User: What chemical problem does this site on the DUF1364 domain-containing protein from Pseudomonadota pose for a nanobody?

Expert: It mixes charged and polar side chains with a few nonpolar ones, across helices and loops. A binder must cover the nonpolar parts without burying charges unpaired. All structures here are computed, and the verdicts rest on predicted interface scores, not measured affinities.

User: These are the sequences, each numbered sequentially rather than by an antibody scheme.

Target: MNPKLRQSARGRECTLRLAGACNRNPETTVLCHVKTGGMGRKCPDTAAFFGCSDCHSIYDRADSRWMDYGQDYLAAQALRALVETHEIWKTEGLLNA

Starting nanobody: QVQLVESGGGLVQAGGSLRLSCAASGRTDIINLMGWFRQAQGKEREFVATIIPVSDKTYYTNSVKGRFTISRDDATNTVYLQMNSLKPEDTAIYYCAASRSVSLRRLPDPSLYQYWGQGTQVTVSS

Backbone model:
């Protein structure tokens, strides 16, 4: 996998943007992999989005605030964030290199 | 701490060319956006061009498209602005700028950029 996908999250606006929790601080943004269940599968870097530190912690369920959103909402937002992140990668030529 | 140093400015005839350089030093690992602004006498600082280091994607203000080219040398953390077909209205102090953040909607906004060079004068005579 091209390591530039992980690097591309640096300094980016969060694409997950959870209402009430997103800190909107691009300096905290990392590449956040989509969860596909507890089967131990490794998601490729393309199955990911840009998440600020608060959104990332909530999505990974390391922050108990995830309970306020619920699994269905978080999954829906992660799908939207994935699509937005892919549009950024496409625009910058990071997917078709 | 990031330091930016511009060079390559000078006096040139209309229709001529110049190449500006901006060398970045210090904590260059935190730089996620680099670009050029310019300021003519008595005017506000104006966006010229920017480049995103991770992708080399470039953006330009409309008045320089097709005439100016921004590029980057990753090995030396140096950004260049090749300025062709220069016009008297391109006369300005050109500033190198860098940011820890990438916001595509705010590329023209000087407040997005935390680091600035001292500027280099470009004068285009008719």
């Amino acid at each position: 996998m091209n390591p530039k996908l992980r690097q591309s999250a640096r300094g980016r606006e969060c694409t997950l943007r959870l209402a009430g929790a997103c800190n909107r601080n691009p300096e905290t943004t990392v590449l956040c992999h989509v969860k596909t269940g507890g089967m131990g599968r490794k998601c490729p870097d393309t199955a990911a989005f840009f998440g600020c530190s608060d959104c990332h912690s909530i999505y990974d369920r390391a922050d108990s605030r995830w309970m306020d959103y619920g699994q269905d909402y978080l999954a829906a937002q992660a799908l939207r964030a994935l699509v937005e992140t892919h549009e950024i990668w496409k625009t910058e030529g990071l997917l078709n290199a | 701490q990031v330091q930016l140093v511009e060079s390559g400015g000078g006096l040139v005839q209309a229709g001529g060319s110049l190449r500006l350089s901006c060398a970045a030093s210090g904590r260059t690992d935190i730089i996620n956006l680099m670009g050029w602004f310019r300021q003519a006498q008595g005017k506000e600082r104006e966006f010229v061009a920017t480049i995103i280091p991770v992708s080399d994607k470039t953006y330009y203000t409309n008045s320089v498209k097709g005439r100016f080219t921004i590029s980057r040398d990753d090995a030396t953390n140096t950004v260049y602005l090749q300025m062709n077909s220069l016009k008297p209205e391109d006369t300005a102090i050109y500033y190198c700028a860098a940011s820890r953040s990438v916001s595509l909607r705010r590329l023209p906004d000087p407040s997005l950029y935390q680091y600035w060079g001292q500027g280099t004068q470009v004068t285009v005579s008719s």

What do S101F and S103Y do together in the binder's CDR3?

Expert: The calculation strongly favors the pair. Ser101 touches target Pro26, whereas Phe101 also reaches Glu27. Tyr103 trades serine's hydrogen bond with target Glu13 for packing against Glu13 and Pro26. Aromatic rings plausibly cover the proline better, though neither change can be credited alone. This variant becomes the incumbent, the best design so far and the basis for further changes.

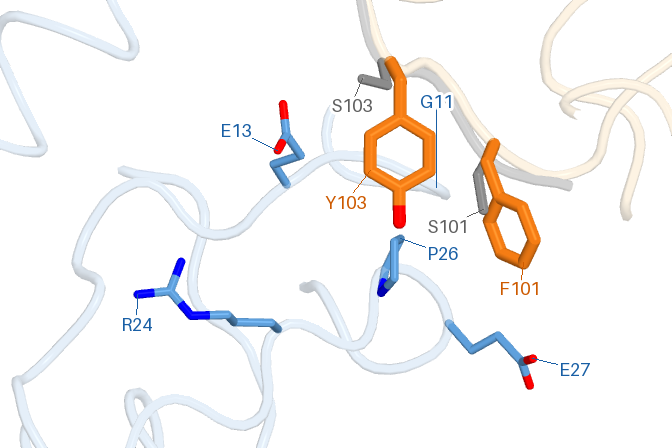
S101F and S103Y near target Glu13, Pro26 and Glu27, with old side chains gray, new ones orange and target residues blue. Each close-up shows one of several predicted models, with close polar atoms joined by dashes; the discussion ignores those that don't recur across predictions.

User: What about F101D?

Expert: It is predicted to be very harmful, and the binder cannot be placed reliably. Aspartate removes the ring lying against target Pro26 and Glu27, and may repel that glutamate.

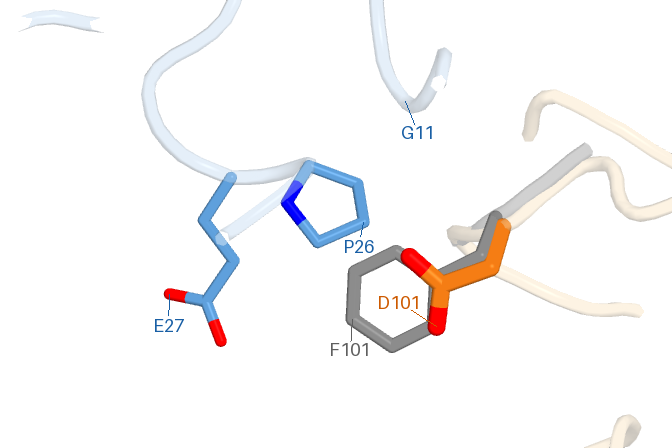
F101D overlaid on the incumbent's pose, near target Pro26 and Glu27.

User: And V102A, next along the loop?

Expert: This is far inferior by the score, with no dependable pose. Val102 makes a backbone-to-backbone hydrogen bond with target Gly11 and rests against Arg12. Alanine has the same backbone groups, so valine's branched side chain probably matters, for packing or loop shape.

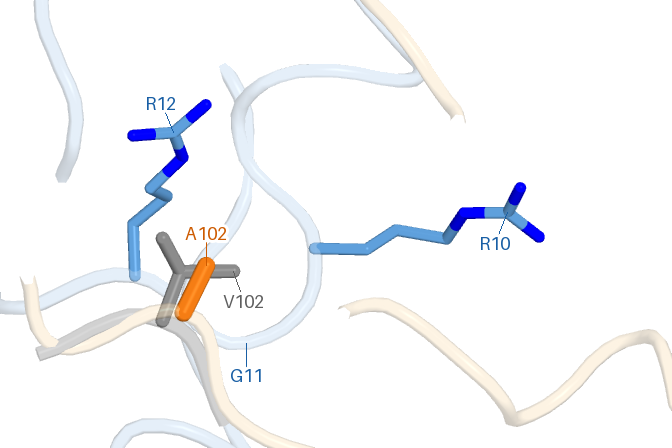
V102A near target Gly11 and Arg12.

User: How does F101Y fare?

Expert: The calculation strongly disfavors it. Tyrosine keeps the packing against target Pro26 and Glu27 and adds a hydrogen bond to Glu27, so the contacts do not explain the loss. Stripping water from the hydroxyl may cost more than the bond returns.

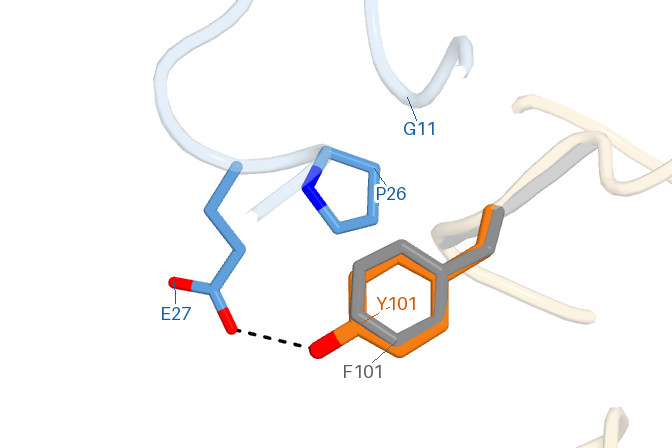
F101Y near target Pro26 and Glu27.

User: What of R100L with L104K, both in CDR3?

Expert: The predicted effect is strongly negative, and the pose becomes uncertain. Leucine cannot replace Arg100's salt bridge with target Glu27. Lysine adds a positive charge where Leu104 grazes target Arg12 and Glu92. Either change could be responsible.

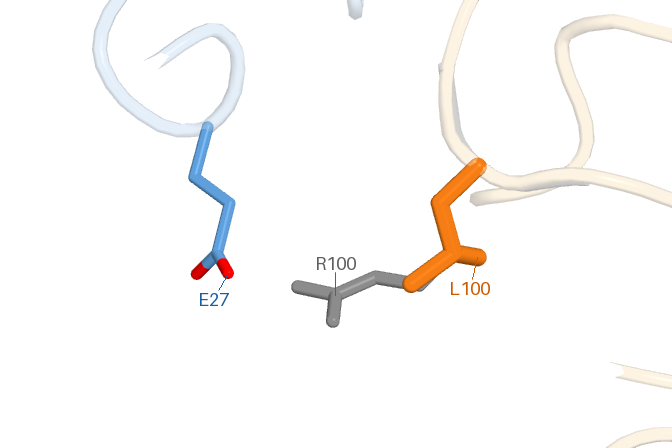
R100L overlaid on the incumbent's pose, near target Glu27.

User: What happens with Y103F?

Expert: It is predicted to bind more weakly. Both rings lie against target Glu13 and Pro26. Tyrosine's hydroxyl may suit these partly polar surroundings, though no specific bond accounts for the difference.

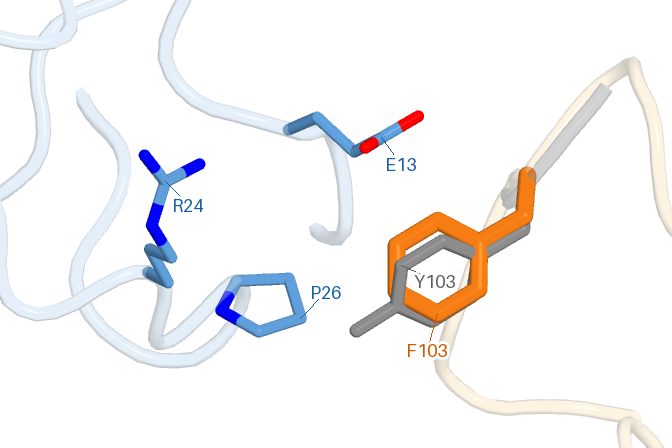
Y103F near target Glu13, Arg24 and Pro26.

User: And S55T in CDR2?

Expert: The score rates it far inferior, and no trustworthy pose emerges. Ser55 hydrogen-bonds to target Glu92 and nestles against Glu92 and Leu94. Threonine retains a hydroxyl, so its extra methyl may crowd the spot or distort the loop.

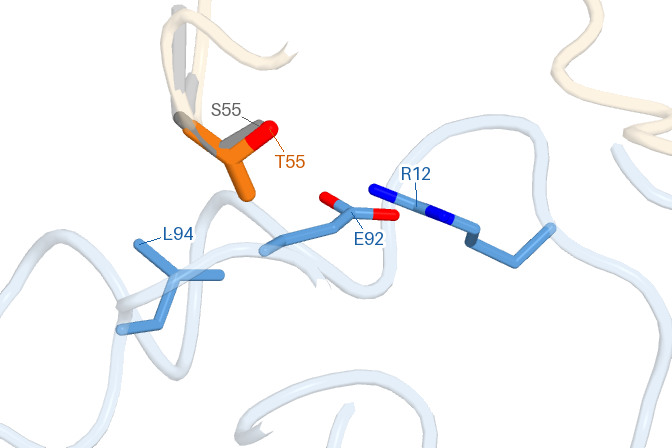
S55T overlaid on the incumbent's pose, near target Glu92 and Leu94.

User: What does Y59E do, also in CDR2?

Expert: It is predicted to be helpful and joins the incumbent. Neither tyrosine nor glutamate touches the target consistently. Elsewhere, binder Leu104 gains contact with target Ile88, suggesting an indirect adjustment, but the cause is unclear.

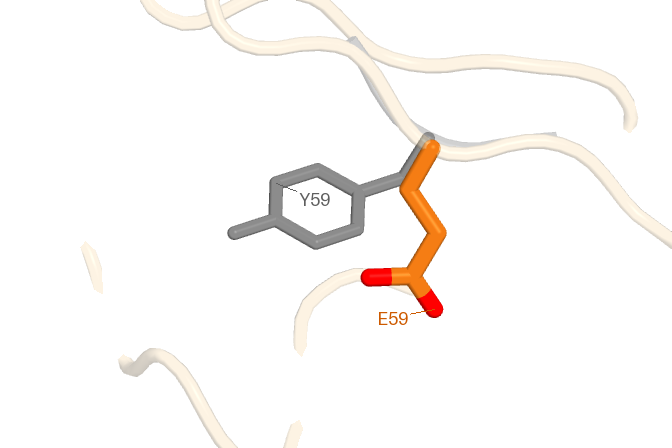
Y59E, with no target residue close enough to be drawn.

User: How about F101N?

Expert: It is strongly disfavored by the calculation, leaving the placement unresolved. The incumbent's Phe101 now covers target Gly11 as well as Pro26 and Glu27. Asparagine is neutral, so repulsion alone cannot explain this position's preferences, which seem to call for a nonpolar ring.

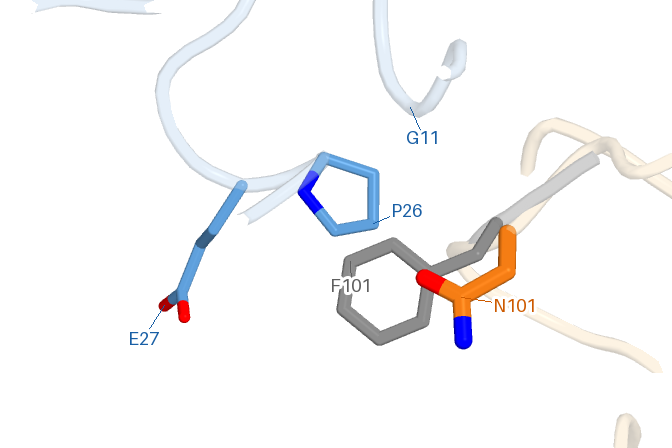
F101N overlaid on the incumbent's pose, near target Gly11, Pro26 and Glu27.

User: What about I52L in CDR2?

Expert: Predicted binding is much weaker. Ile52 only brushes target Arg12 and Glu92, while leucine presses against Glu92, and binder Lys57 gains target Thr91. However, binder Val54 loses its backbone hydrogen bond to target Lys4 and its contact with Ser8, and binder Arg100 loses packing against target Glu27. The altered branching may shift how the loops sit.

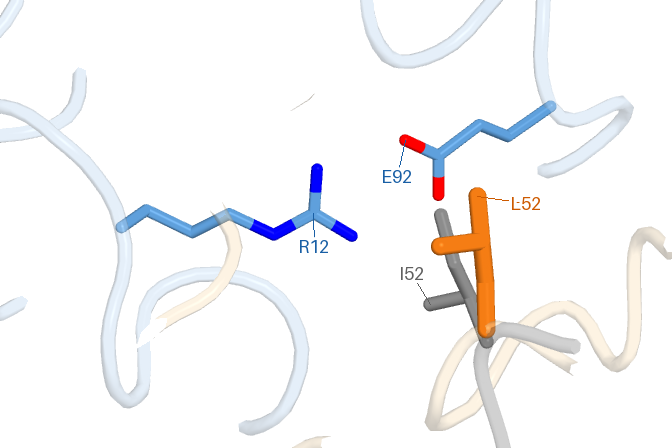
I52L near target Arg12 and Glu92.

User: And Y103R together with L104I?

Expert: The pair is predicted to be very harmful. Arg103 forms a salt bridge with target Glu13 but gives up tyrosine's packing against Glu13 and Pro26. Ile104 loses target Ile88 and merely skims Arg12 and Glu92. Binder Arg100 also loses packing against target Glu27. The new charge pair apparently cannot offset these combined losses.

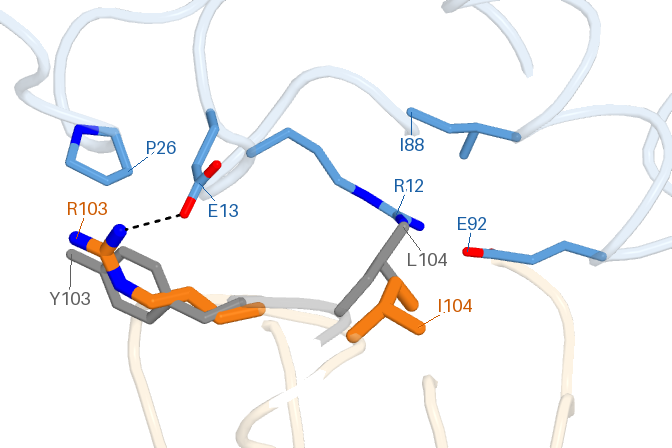
Y103R and L104I near target Arg12, Glu13, Pro26, Ile88 and Glu92.

User: What follows from N32S in CDR1 with R100T?

Expert: They are far inferior by the score, and the pose is unreliable. Serine shortens the side chain resting against target Arg10, while threonine removes the charge paired with target Glu27. This variant cannot separate their effects.

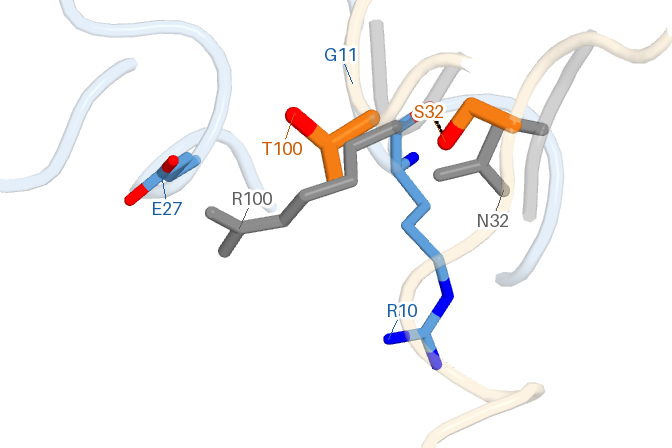
N32S and R100T near target Arg10, Gly11 and Glu27.

User: What about N32Q?

Expert: Its predicted effect is strongly negative. Glutamine touches target Arg10 just as asparagine does, so the contacts leave this unexplained. The longer side chain may fit less well.

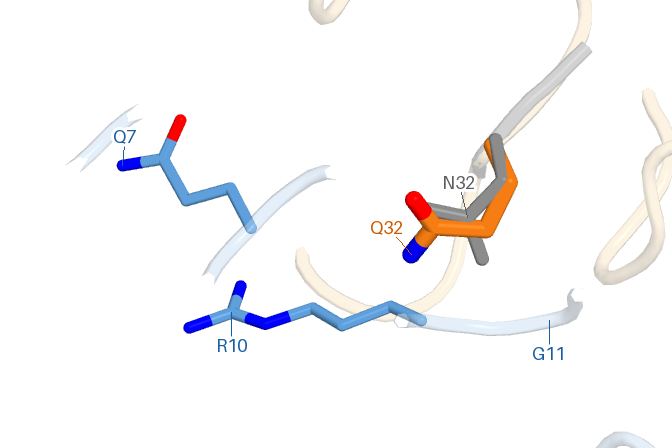
N32Q near target Gln7, Arg10 and Gly11.

User: How do R100K and Y103S fare together?

Expert: The calculation disfavors them. Lys100 keeps the salt bridge with target Glu27 but lacks arginine's packing. Ser103 leaves target Pro26 and scarcely reaches Glu13. Meanwhile, binder Leu104 gains target Thr91 and Glu92, and binder Arg105 forms a salt bridge with target Glu13. The retained charge and new contacts may cushion the loss.

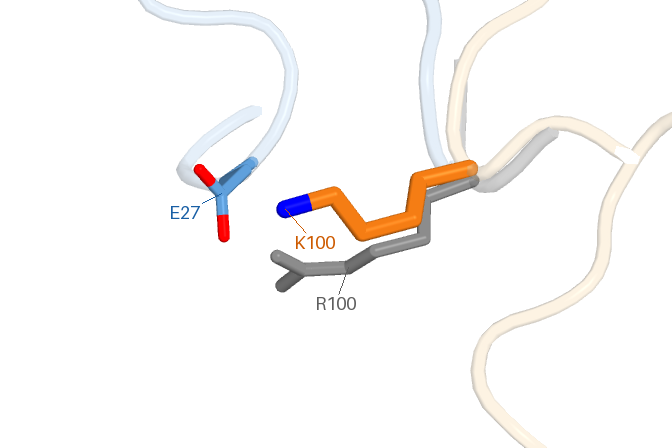
R100K near target Glu27.

User: And R100T alone?

Expert: It is predicted to bind much more weakly. Threonine loses both the salt bridge and the packing with target Glu27, and only grazes Gly11. This isolates position 100, which appears to need a long, positive side chain.

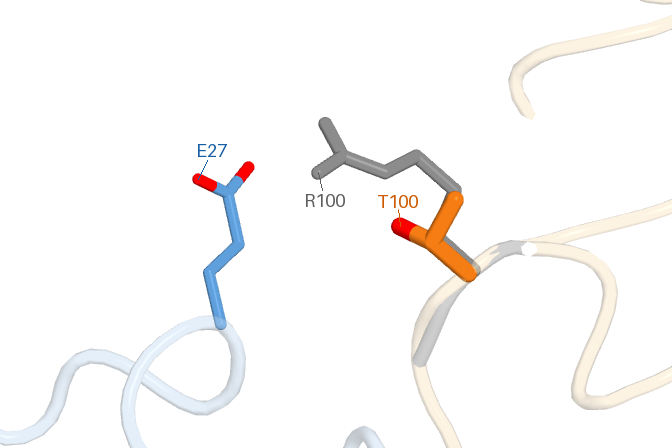
R100T near target Glu27.

User: What about V54N in CDR2 with L104Y?

Expert: The calculation strongly disfavors the pair and finds no convincing pose. Asparagine puts a polar amide where valine fits against the target helix at Lys4, Gln7 and Ser8. Tyrosine puts a larger ring where leucine meets target Ile88. Either might disrupt the fit.

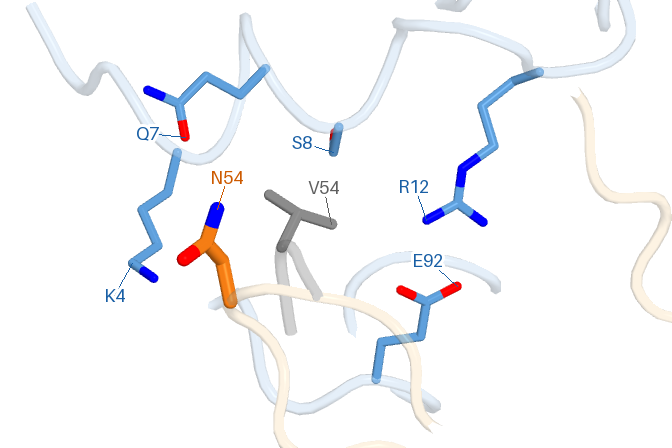
V54N overlaid on the incumbent's pose, near target Lys4, Gln7 and Ser8.

User: What does S55H do?

Expert: It is predicted to be very harmful, with the binder's position in doubt. Histidine can hydrogen-bond, but is much bulkier than the serine beside target Glu92 and Leu94. As with threonine, limited room is a plausible explanation.

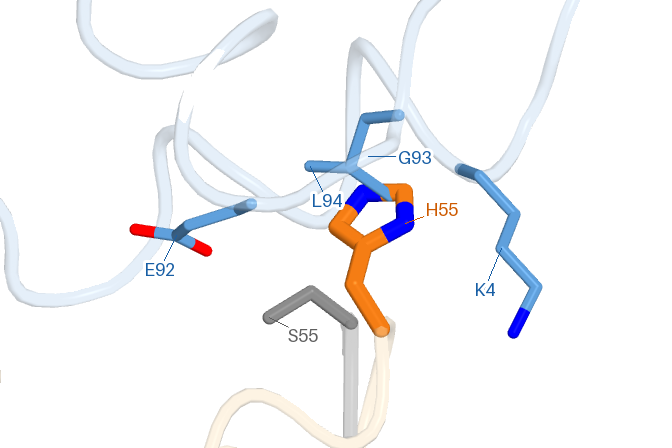
S55H overlaid on the incumbent's pose, near target Glu92 and Leu94.

User: And V54I with Y103G?

Expert: The predicted effect is strongly negative. Ile54 still touches target Lys4, Gln7 and Ser8, but lacks the backbone hydrogen bond to Lys4. Gly103 gives up target Glu13 and Pro26 and may loosen the loop. Binder Arg100 loses packing against target Glu27 too. Neither change can be blamed alone.

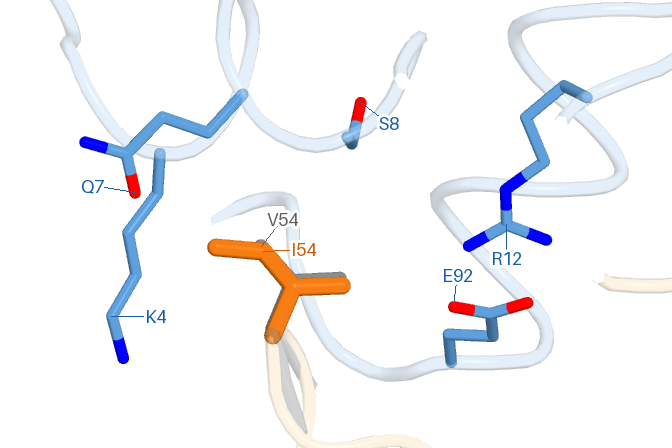
V54I near target Lys4, Gln7 and Ser8.

User: Which design is best overall?

Expert: The one carrying Y59E, S101F and S103Y. It is far superior to the start by the score, and its interface is predicted with confidence.

Final nanobody: QVQLVESGGGLVQAGGSLRLSCAASGRTDIINLMGWFRQAQGKEREFVATIIPVSDKTEYTNSVKGRFTISRDDATNTVYLQMNSLKPEDTAIYYCAASRFVYLRRLPDPSLYQYWGQGTQVTVSS

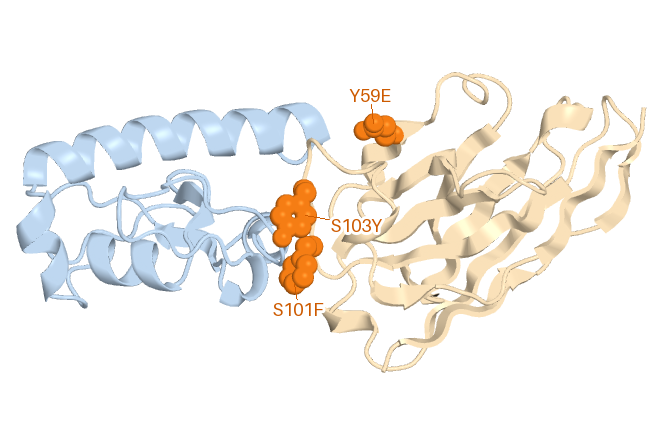
The final complex, with the target pale blue, the binder pale orange and side chains that differ from the start as orange spheres.

User: What does this target want from a binder?

Expert: In CDR3, the predictions favor a long cation, Arg100, against target Glu27, and aromatic cover for target Pro26 from Phe101 and Tyr103. The hydroxyl is preferred at 103 but not at 101. Branched Val102 sits against target Gly11 and Arg12. Nonpolar Leu104 meets target Ile88, though it is never changed alone.

Elsewhere, they favor compact side chains: Asn32 against target Arg10, Val54 against the target helix (also never changed alone), and Ser55 bonding to target Glu92, which binder Lys57 also touches. Ile52 and Glu59 are preferred despite little or no direct contact.

The predictions argue against polar groups at 101, lost charge at 100, a trimmed side chain at 102 and extra bulk at 32 or 55. Even conservative changes can be costly here, and a new hydrogen bond or salt bridge does not ensure tighter predicted binding.